# Mutating a minibinder against an Mth938-like protein

The target is an Mth938-like domain-containing protein from Alphaproteobacteria.

Target sequence: MDVTPRISSDSKVIQAYKGGKFKVSGEDFSGGVMVFPTDVKPWSAAENINQLTEEDFAPILAAKDDFEVLLIGTGADFAFLDPKLKAFLQKNGITPELMNTGAACRTFNVLLSEGRKVCAAMLPA

Starting binder: QTRKEVARDKTIRSFAADMKVARKYLPPGTKRLSQDLERMRREMLAELEEIENDPALDGYVNQ

Backbone model:
Amino acid sequence: MDVTPRISSDSKVIQAYKGGKFKVSGEDFSGGVMVFPTDVKPWSAAENINQLTEEDFAPILAAKDDFEVLLIGTGADFAFLDPKLKAFLQKNGITPELMNTGAACRTFNVLLSEGRKVCAAMLPA
Amino acid sequence: QTRKEVARDKTIRSFAADMKVARKYLPPGTKRLSQDLERMRREMLAELEEIENDPALDGYVNQ
């Protein structure tokens, strides 16, 4: 009887990630998105990684106790994060995993299905 | 280089990133990890099949 579910009913699941849009647990987003274990919010108006600032990460830092892994979806193609922004995150106890947005969506869902607390902050693909 | 070759390479590199992070953060040597990696591999193969069968990707990048 004591079977722990792998995914709770409150968990956010990334269902679609193409065409500059995301669908997360039935909700549509037309731009960047932050997906937390049990919350989803629009993220940054940036269209590419070079437009991100420390302020774009403030809500992620505010929620850092809610996740153990940060994925950054860099858009349609892999891109590097500004070293100053990476250092800023590391100073605050977060080492992000960078990958293109498609990879971030798939990795988020896999980690979530295995009971890991993951945040995915993604630019549109 | 063909459009299909470009799309396939991007898909392979993308899924390699998935699997690398899955191996880093999931318990190693478990049946569950093996099942997750196999599912990701099947998803990759399905995308590669879609690319192969997509007529919009016929042709060359520089033409």

All structures and binding effects here are computed rather than measured, so they may be mistaken.

## Round 1: R32L+E47K

Q: The starting binder, our first baseline, has no reliable placement on the target, so the contacts of its second-helix residues Arg32 and Glu47 are unknown. Does R32L+E47K sacrifice binding strength?

A: Yes, predicted strength drops. The placement remains uncertain, leaving no contacts to explain why.

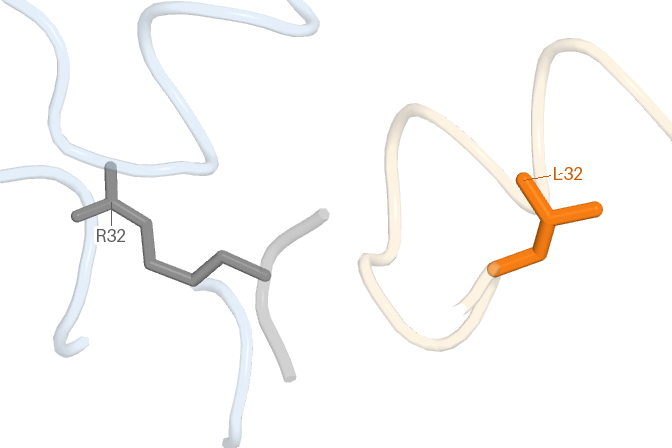
R32L, with the old side chain gray and the new one orange; target residues, blue in other close-ups, are too distant to draw. Here and below, any dashes link polar atoms that lie close in one sampled model; the text counts only contacts that most of the models share.

## Round 2: L26Y

Q: Leu26 sits in the binder's loop, with no established partner. Tell me if L26Y compromises binding.

A: Yes, predicted binding is compromised. The complex is still unresolved, so the cause is unclear.

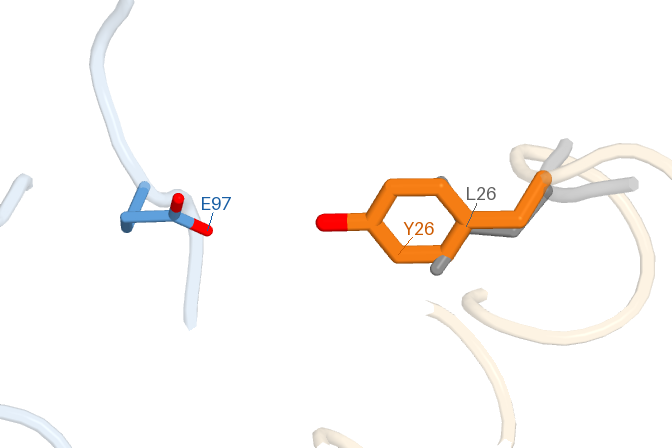
L26Y, shown with target Glu97.

## Round 3: Y25F

Q: Tyr25, on the binder's first helix, has no known contacts either. Would Y25F, which removes its hydroxyl, likely compromise the hold on the target?

A: Yes, the modelled hold loosens. No trustworthy binding arrangement emerges.

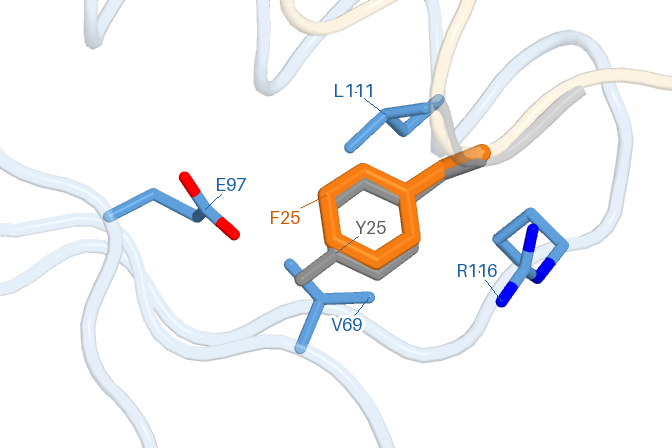
Y25F, shown with target Val69, Glu97, Leu111 and Arg116.

## Round 4: Y25Q

Q: Y25Q replaces the same binder ring with a flexible amide. Should it be considered a gain-of-binding variant?

A: No, it is predicted to lose binding, again without interpretable contacts. The starting design remains the baseline.

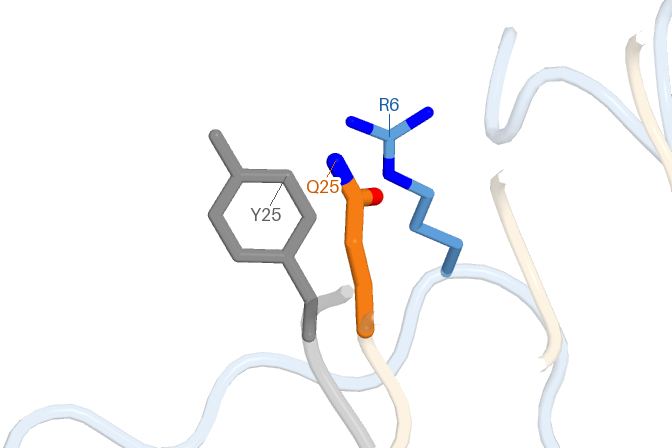
Y25Q, shown with target Arg6.

## Round 5: K20R+M40W

Q: Binder Lys20 and Met40 lie on the first and second helices, their partners unknown. Comment on whether K20R+M40W favors or disfavors binding.

A: It strongly favors predicted binding and becomes the baseline. The binder now has a defined site: Arg20 forms a salt bridge with target Glu97, and Trp40 rests against Arg106, Thr107 and Val110 on a target helix. Charge pairing and a broad aromatic surface could both anchor it, but their contributions cannot be separated.

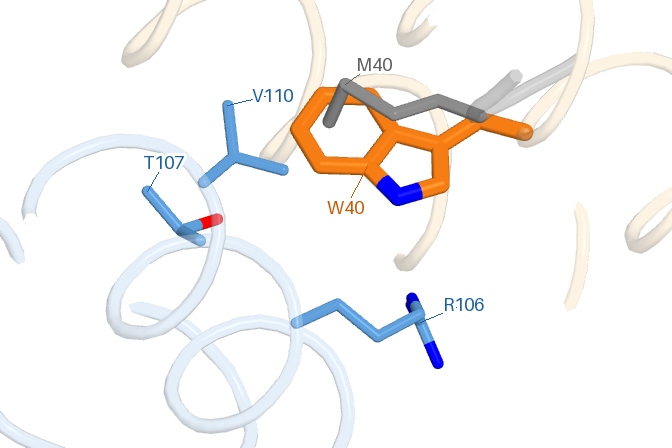
M40W, shown with target Arg106, Thr107 and Val110.

## Round 6: F15Y+Y25Q

Q: Binder Phe15 leans on target Arg106. Binder Tyr25 touches target Val69, Glu97 and Arg116, hydrogen bonding to Glu97 and, through its backbone, to Arg116. Could you help me understand how F15Y+Y25Q affects recognition?

A: Predicted recognition suffers badly, and the binder loses its clear placement. Removing the Tyr25 ring is a plausible cause, though this pair alone cannot show that.

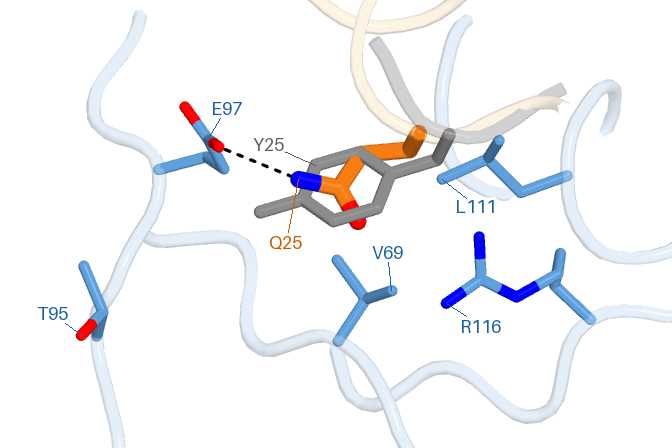
Y25Q, shown with target Val69, Thr95, Glu97, Leu111 and Arg116.

## Round 7: L26H

Q: Binder Leu26 nestles against target Leu111 and Glu114. Does L26H sacrifice binding strength?

A: Yes, computed strength falls sharply, and the docking becomes uncertain. Polar histidine is probably a poor substitute in a greasy leucine-to-leucine contact.

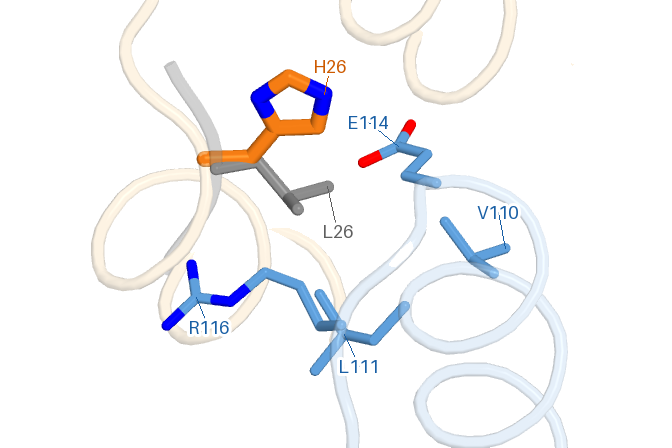
L26H, shown with target Val110, Leu111, Glu114 and Arg116.

## Round 8: R20Q

Q: Binder Arg20 pairs with Glu97 on a target strand. Tell me if R20Q compromises binding.

A: Yes, predicted binding is severely compromised, with no dependable complex. Shorter, neutral glutamine cannot form the salt bridge. The starting lysine was also positive, so charge here seems insufficient by itself.

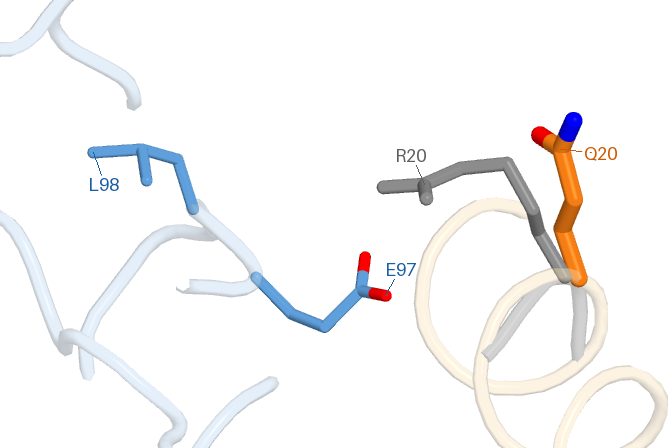
R20Q, shown with target Glu97 and Leu98.

## Round 9: F15Y

Q: Phe15, on the binder's first helix, lies against target Arg106. Would F15Y alone likely compromise the hold?

A: Unlikely; the modelled hold tightens greatly, and this becomes the baseline. Tyr15 still lies against Arg106, so the contacts do not explain the gain, although a hydroxyl may suit that charged neighborhood. The result points to Y25Q as the harmful mutation in round 6.

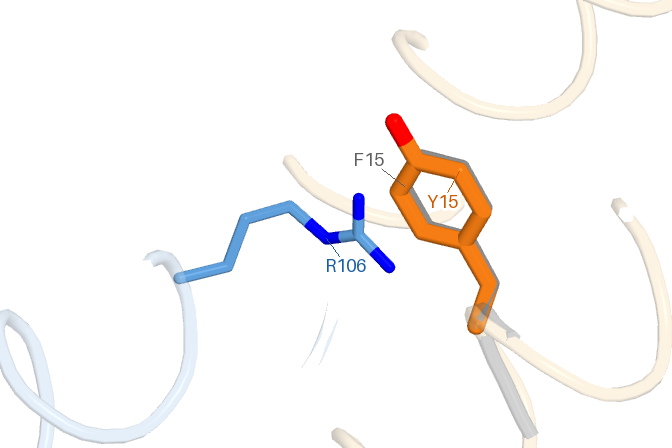
F15Y, shown with target Arg106.

## Round 10: R32F+E47I

Q: Binder Arg32 packs and forms a salt bridge with target Glu114, and hydrogen bonds to the backbone of target Ser113. Binder Glu47 makes no consistent target contact. Is R32F+E47I a gain-of-binding variant?

A: No, the predicted loss is large, and the binder's position becomes unclear. Phenylalanine cannot reproduce arginine's polar bonds, a likely cost, but E47I may contribute too.

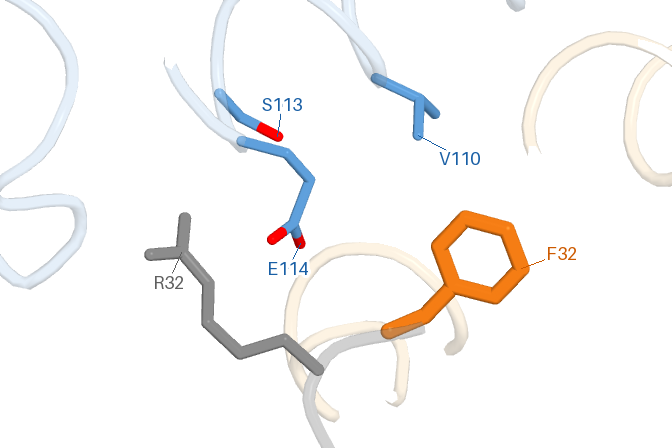
R32F, shown with target Val110, Ser113 and Glu114.

## Round 11: D36S

Q: Asp36, on the binder's second helix, touches target Val110 and sits near the similarly negative Glu114. Does D36S favor or disfavor binding?

A: It strongly disfavors predicted binding. Ser36 still reaches Val110, and the like-charge pairing is gone, so the contacts offer little explanation. Serine may provide too little packing surface or support the helix poorly.

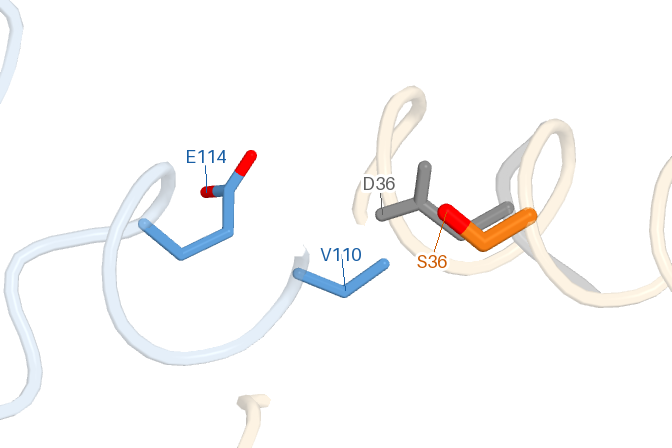
D36S, shown with target Val110 and Glu114.

## Round 12: D18E

Q: Asp18, on the binder's first helix, contacts target Ala103 and Arg106, forming a salt bridge with the latter. I wonder what D18E does to recognition.

A: Recognition suffers in the prediction. Glu18 keeps those interactions, while binder Tyr25 loses its packing and backbone bond with target Arg116, which binder Leu26 now touches. The longer side chain may nudge the helix out of its preferred fit.

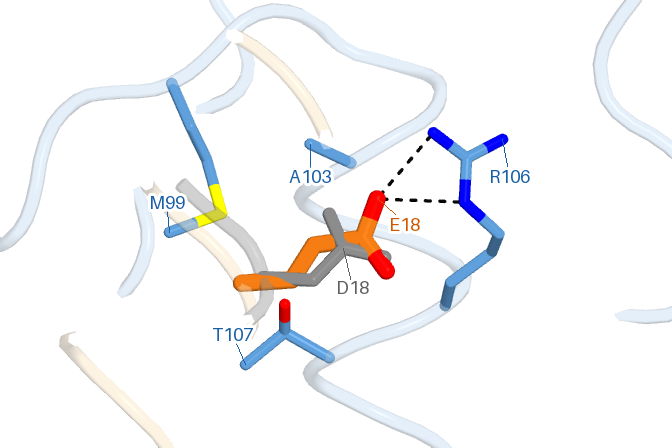
D18E, shown with target Met99, Ala103, Arg106 and Thr107.

## Round 13: S14F+R32K

Q: Ser14, on the binder's first helix, hydrogen bonds to target Asn100 and Arg106, while binder Arg32 engages target Ser113 and Glu114. Does S14F+R32K sacrifice strength?

A: Yes, much of the predicted strength goes, along with any reliable placement. Phenylalanine lacks serine's hydroxyl and lysine has less reach than arginine, so either could be responsible.

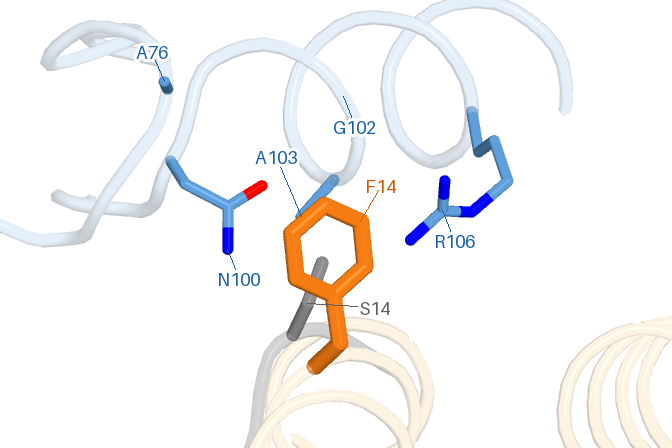
S14F, shown with target Ala76, Asn100, Gly102, Ala103 and Arg106.

## Round 14: S14W

Q: Here only binder Ser14, the partner of target Asn100 and Arg106, changes. Tell me if S14W compromises binding.

A: Yes, computed binding is far weaker. Trp14 spreads across target Tyr17, Ala76, Thr101, Gly102 and Ala125, with a backbone hydrogen bond to Arg106. Binder Arg13 picks up target Asp77 and Asn100, and binder Thr30 meets Glu114.

However, the serine's side-chain bonds disappear, binder Lys10 leaves target Asp77, and binder Tyr15 leaves Arg106. The bulky ring seems to rearrange the interface, trading valuable contacts for poorer ones.

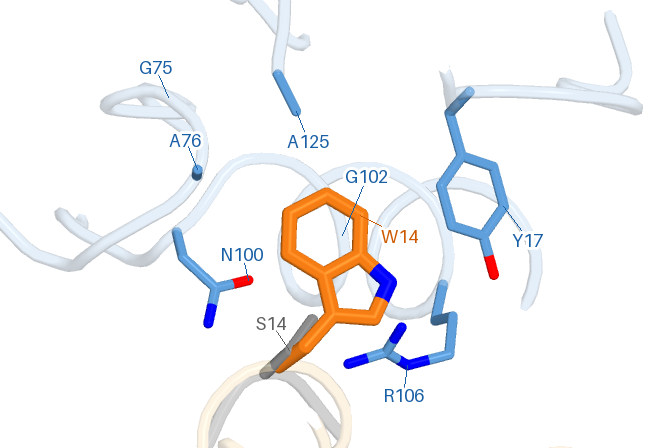
S14W, shown with target Tyr17, Ala76, Asn100, Gly102, Arg106 and Ala125.

## Round 15: V21W

Q: Val21, on the binder's first helix, fits among target Glu97, Met99 and Thr107. Would V21W likely compromise the hold?

A: Yes, the expected hold is much weaker, and no convincing complex forms. Tryptophan is probably too big for this space between target strand and helix.

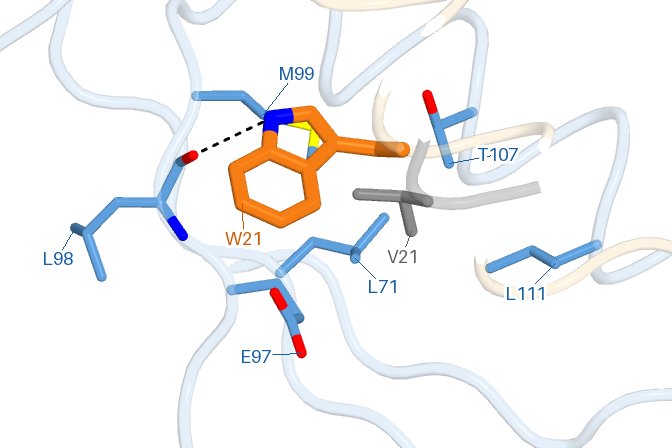
V21W, shown with target Leu71, Glu97, Leu98, Met99, Thr107 and Leu111.

## Round 16: V21Y

Q: V21Y puts a hydroxyl-bearing ring where binder Val21 meets those same target residues. Should it count as a gain-of-binding variant?

A: No, predicted binding drops steeply and the placement is again doubtful. This ring probably crowds the site too.

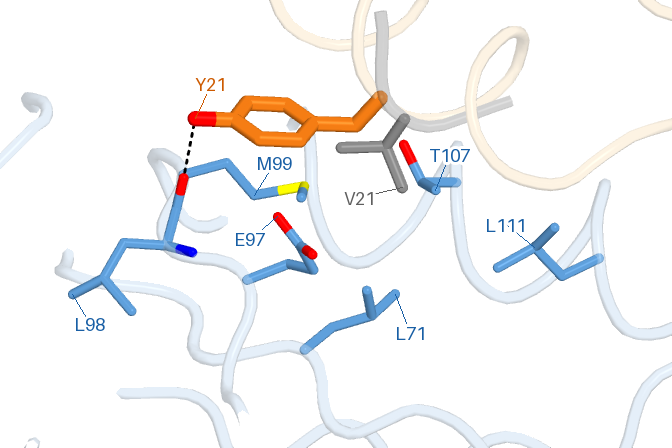
V21Y, shown with target Leu71, Glu97, Leu98, Met99, Thr107 and Leu111.

## Round 17: V21M

Q: Methionine offers a flexible, unbranched alternative at the same binder position. Comment on whether V21M favors binding.

A: It heavily disfavors modelled binding. Met21 retains target Glu97, Met99 and Thr107, and binder Tyr25 gains target Leu111, but binder Ala17 and Trp40 lose Met99 and Thr107 respectively. All three replacements suggest that extra bulk here disturbs a close fit.

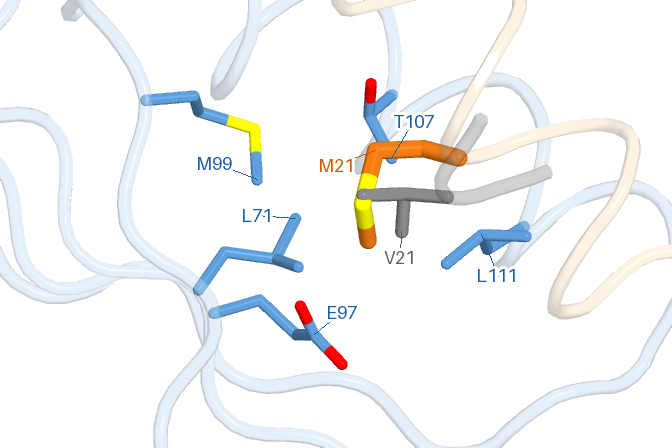
V21M, shown with target Leu71, Glu97, Met99, Thr107 and Leu111.

## Round 18: Y25L

Q: Binder Tyr25 lies against target Val69, Glu97 and Arg116, hydrogen bonding to the latter two. Could you explain the effect of Y25L on recognition?

A: Predicted recognition suffers greatly, leaving the docking unresolved. Together with the phenylalanine and glutamine results, this suggests that both ring and hydroxyl matter.

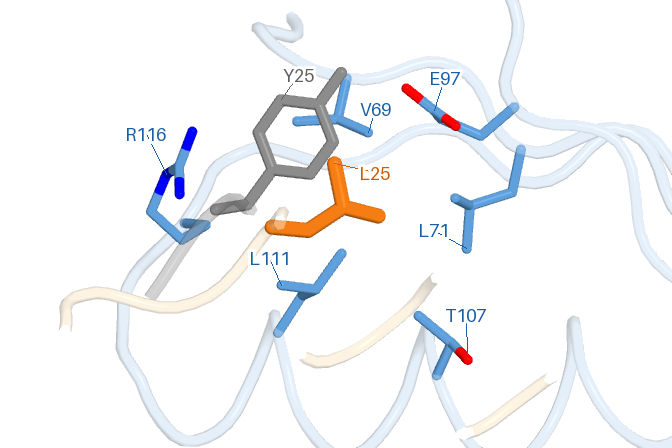
Y25L, shown with target Val69, Leu71, Glu97, Thr107, Leu111 and Arg116.

## Round 19: D36I

Q: Binder Asp36 touches target Val110, with negative Glu114 nearby. Does D36I sacrifice binding strength?

A: No, predicted strength improves, and the mutation is kept. Ile36 presses against both Val110 and Glu114. Binder Asp18 gains a hydrogen bond to target Thr107, while binder Tyr25 stops packing against Arg116. Serine also removed the charge, so the benefit probably depends on isoleucine's larger hydrophobic surface.

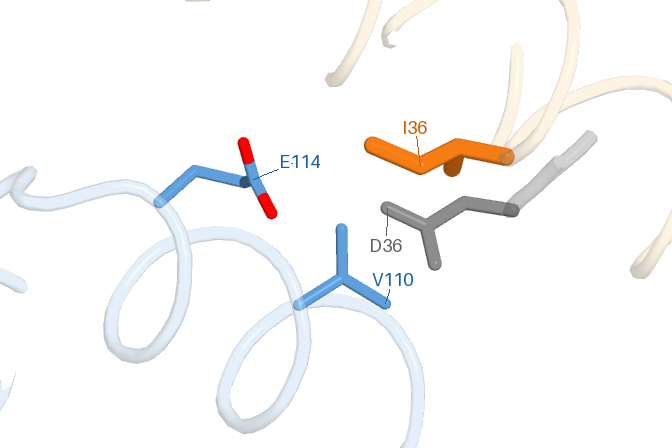
D36I, shown with target Val110 and Glu114.

## What this target wants from a binder

The best design carries F15Y+K20R+D36I+M40W. It is predicted to bind far better than the start, with a confidently modelled interface.

Final binder: QTRKEVARDKTIRSYAADMRVARKYLPPGTKRLSQILERWRREMLAELEEIENDPALDGYVNQ

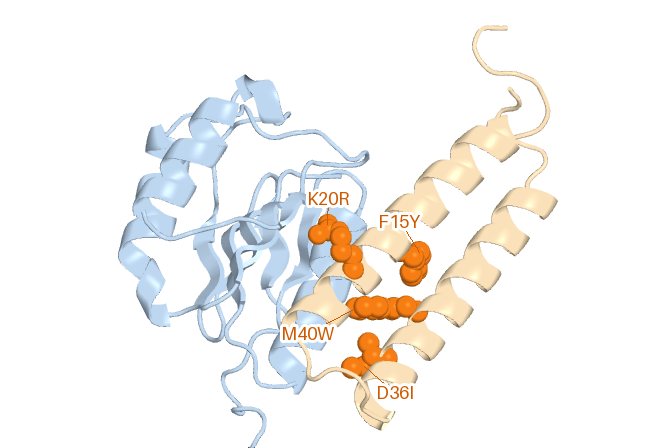
The final complex, with the target pale blue, the binder pale orange and side chains that differ from the start as orange spheres.

The predictions favor a first binder helix that complements the target's charges. Around target Arg106, they prefer a small hydrogen-bonding Ser14, an aromatic Tyr15 with its hydroxyl, and a short, acidic Asp18. Target Glu97 receives positive Arg20 and Lys24 plus a hydrogen bond from Tyr25, while target Asp77 pairs with Lys10. Compact binder residues Ala17 and Val21 fit against target Met99.

Along the target helix, the predictions favor hydrophobic cover: binder Leu26 against Leu111, and binder Ile36 and Trp40 around Val110. Binder Arg32 supplies a positive partner for target Glu114.

They argue against bulk at binder positions 14 and 21, a longer acid at 18, a neutral amide at 20, histidine at 26, small polar residues at 36, and giving up either the ring or the hydroxyl at 25. Replacing Arg32 also looks risky, although it was only ever changed alongside another residue.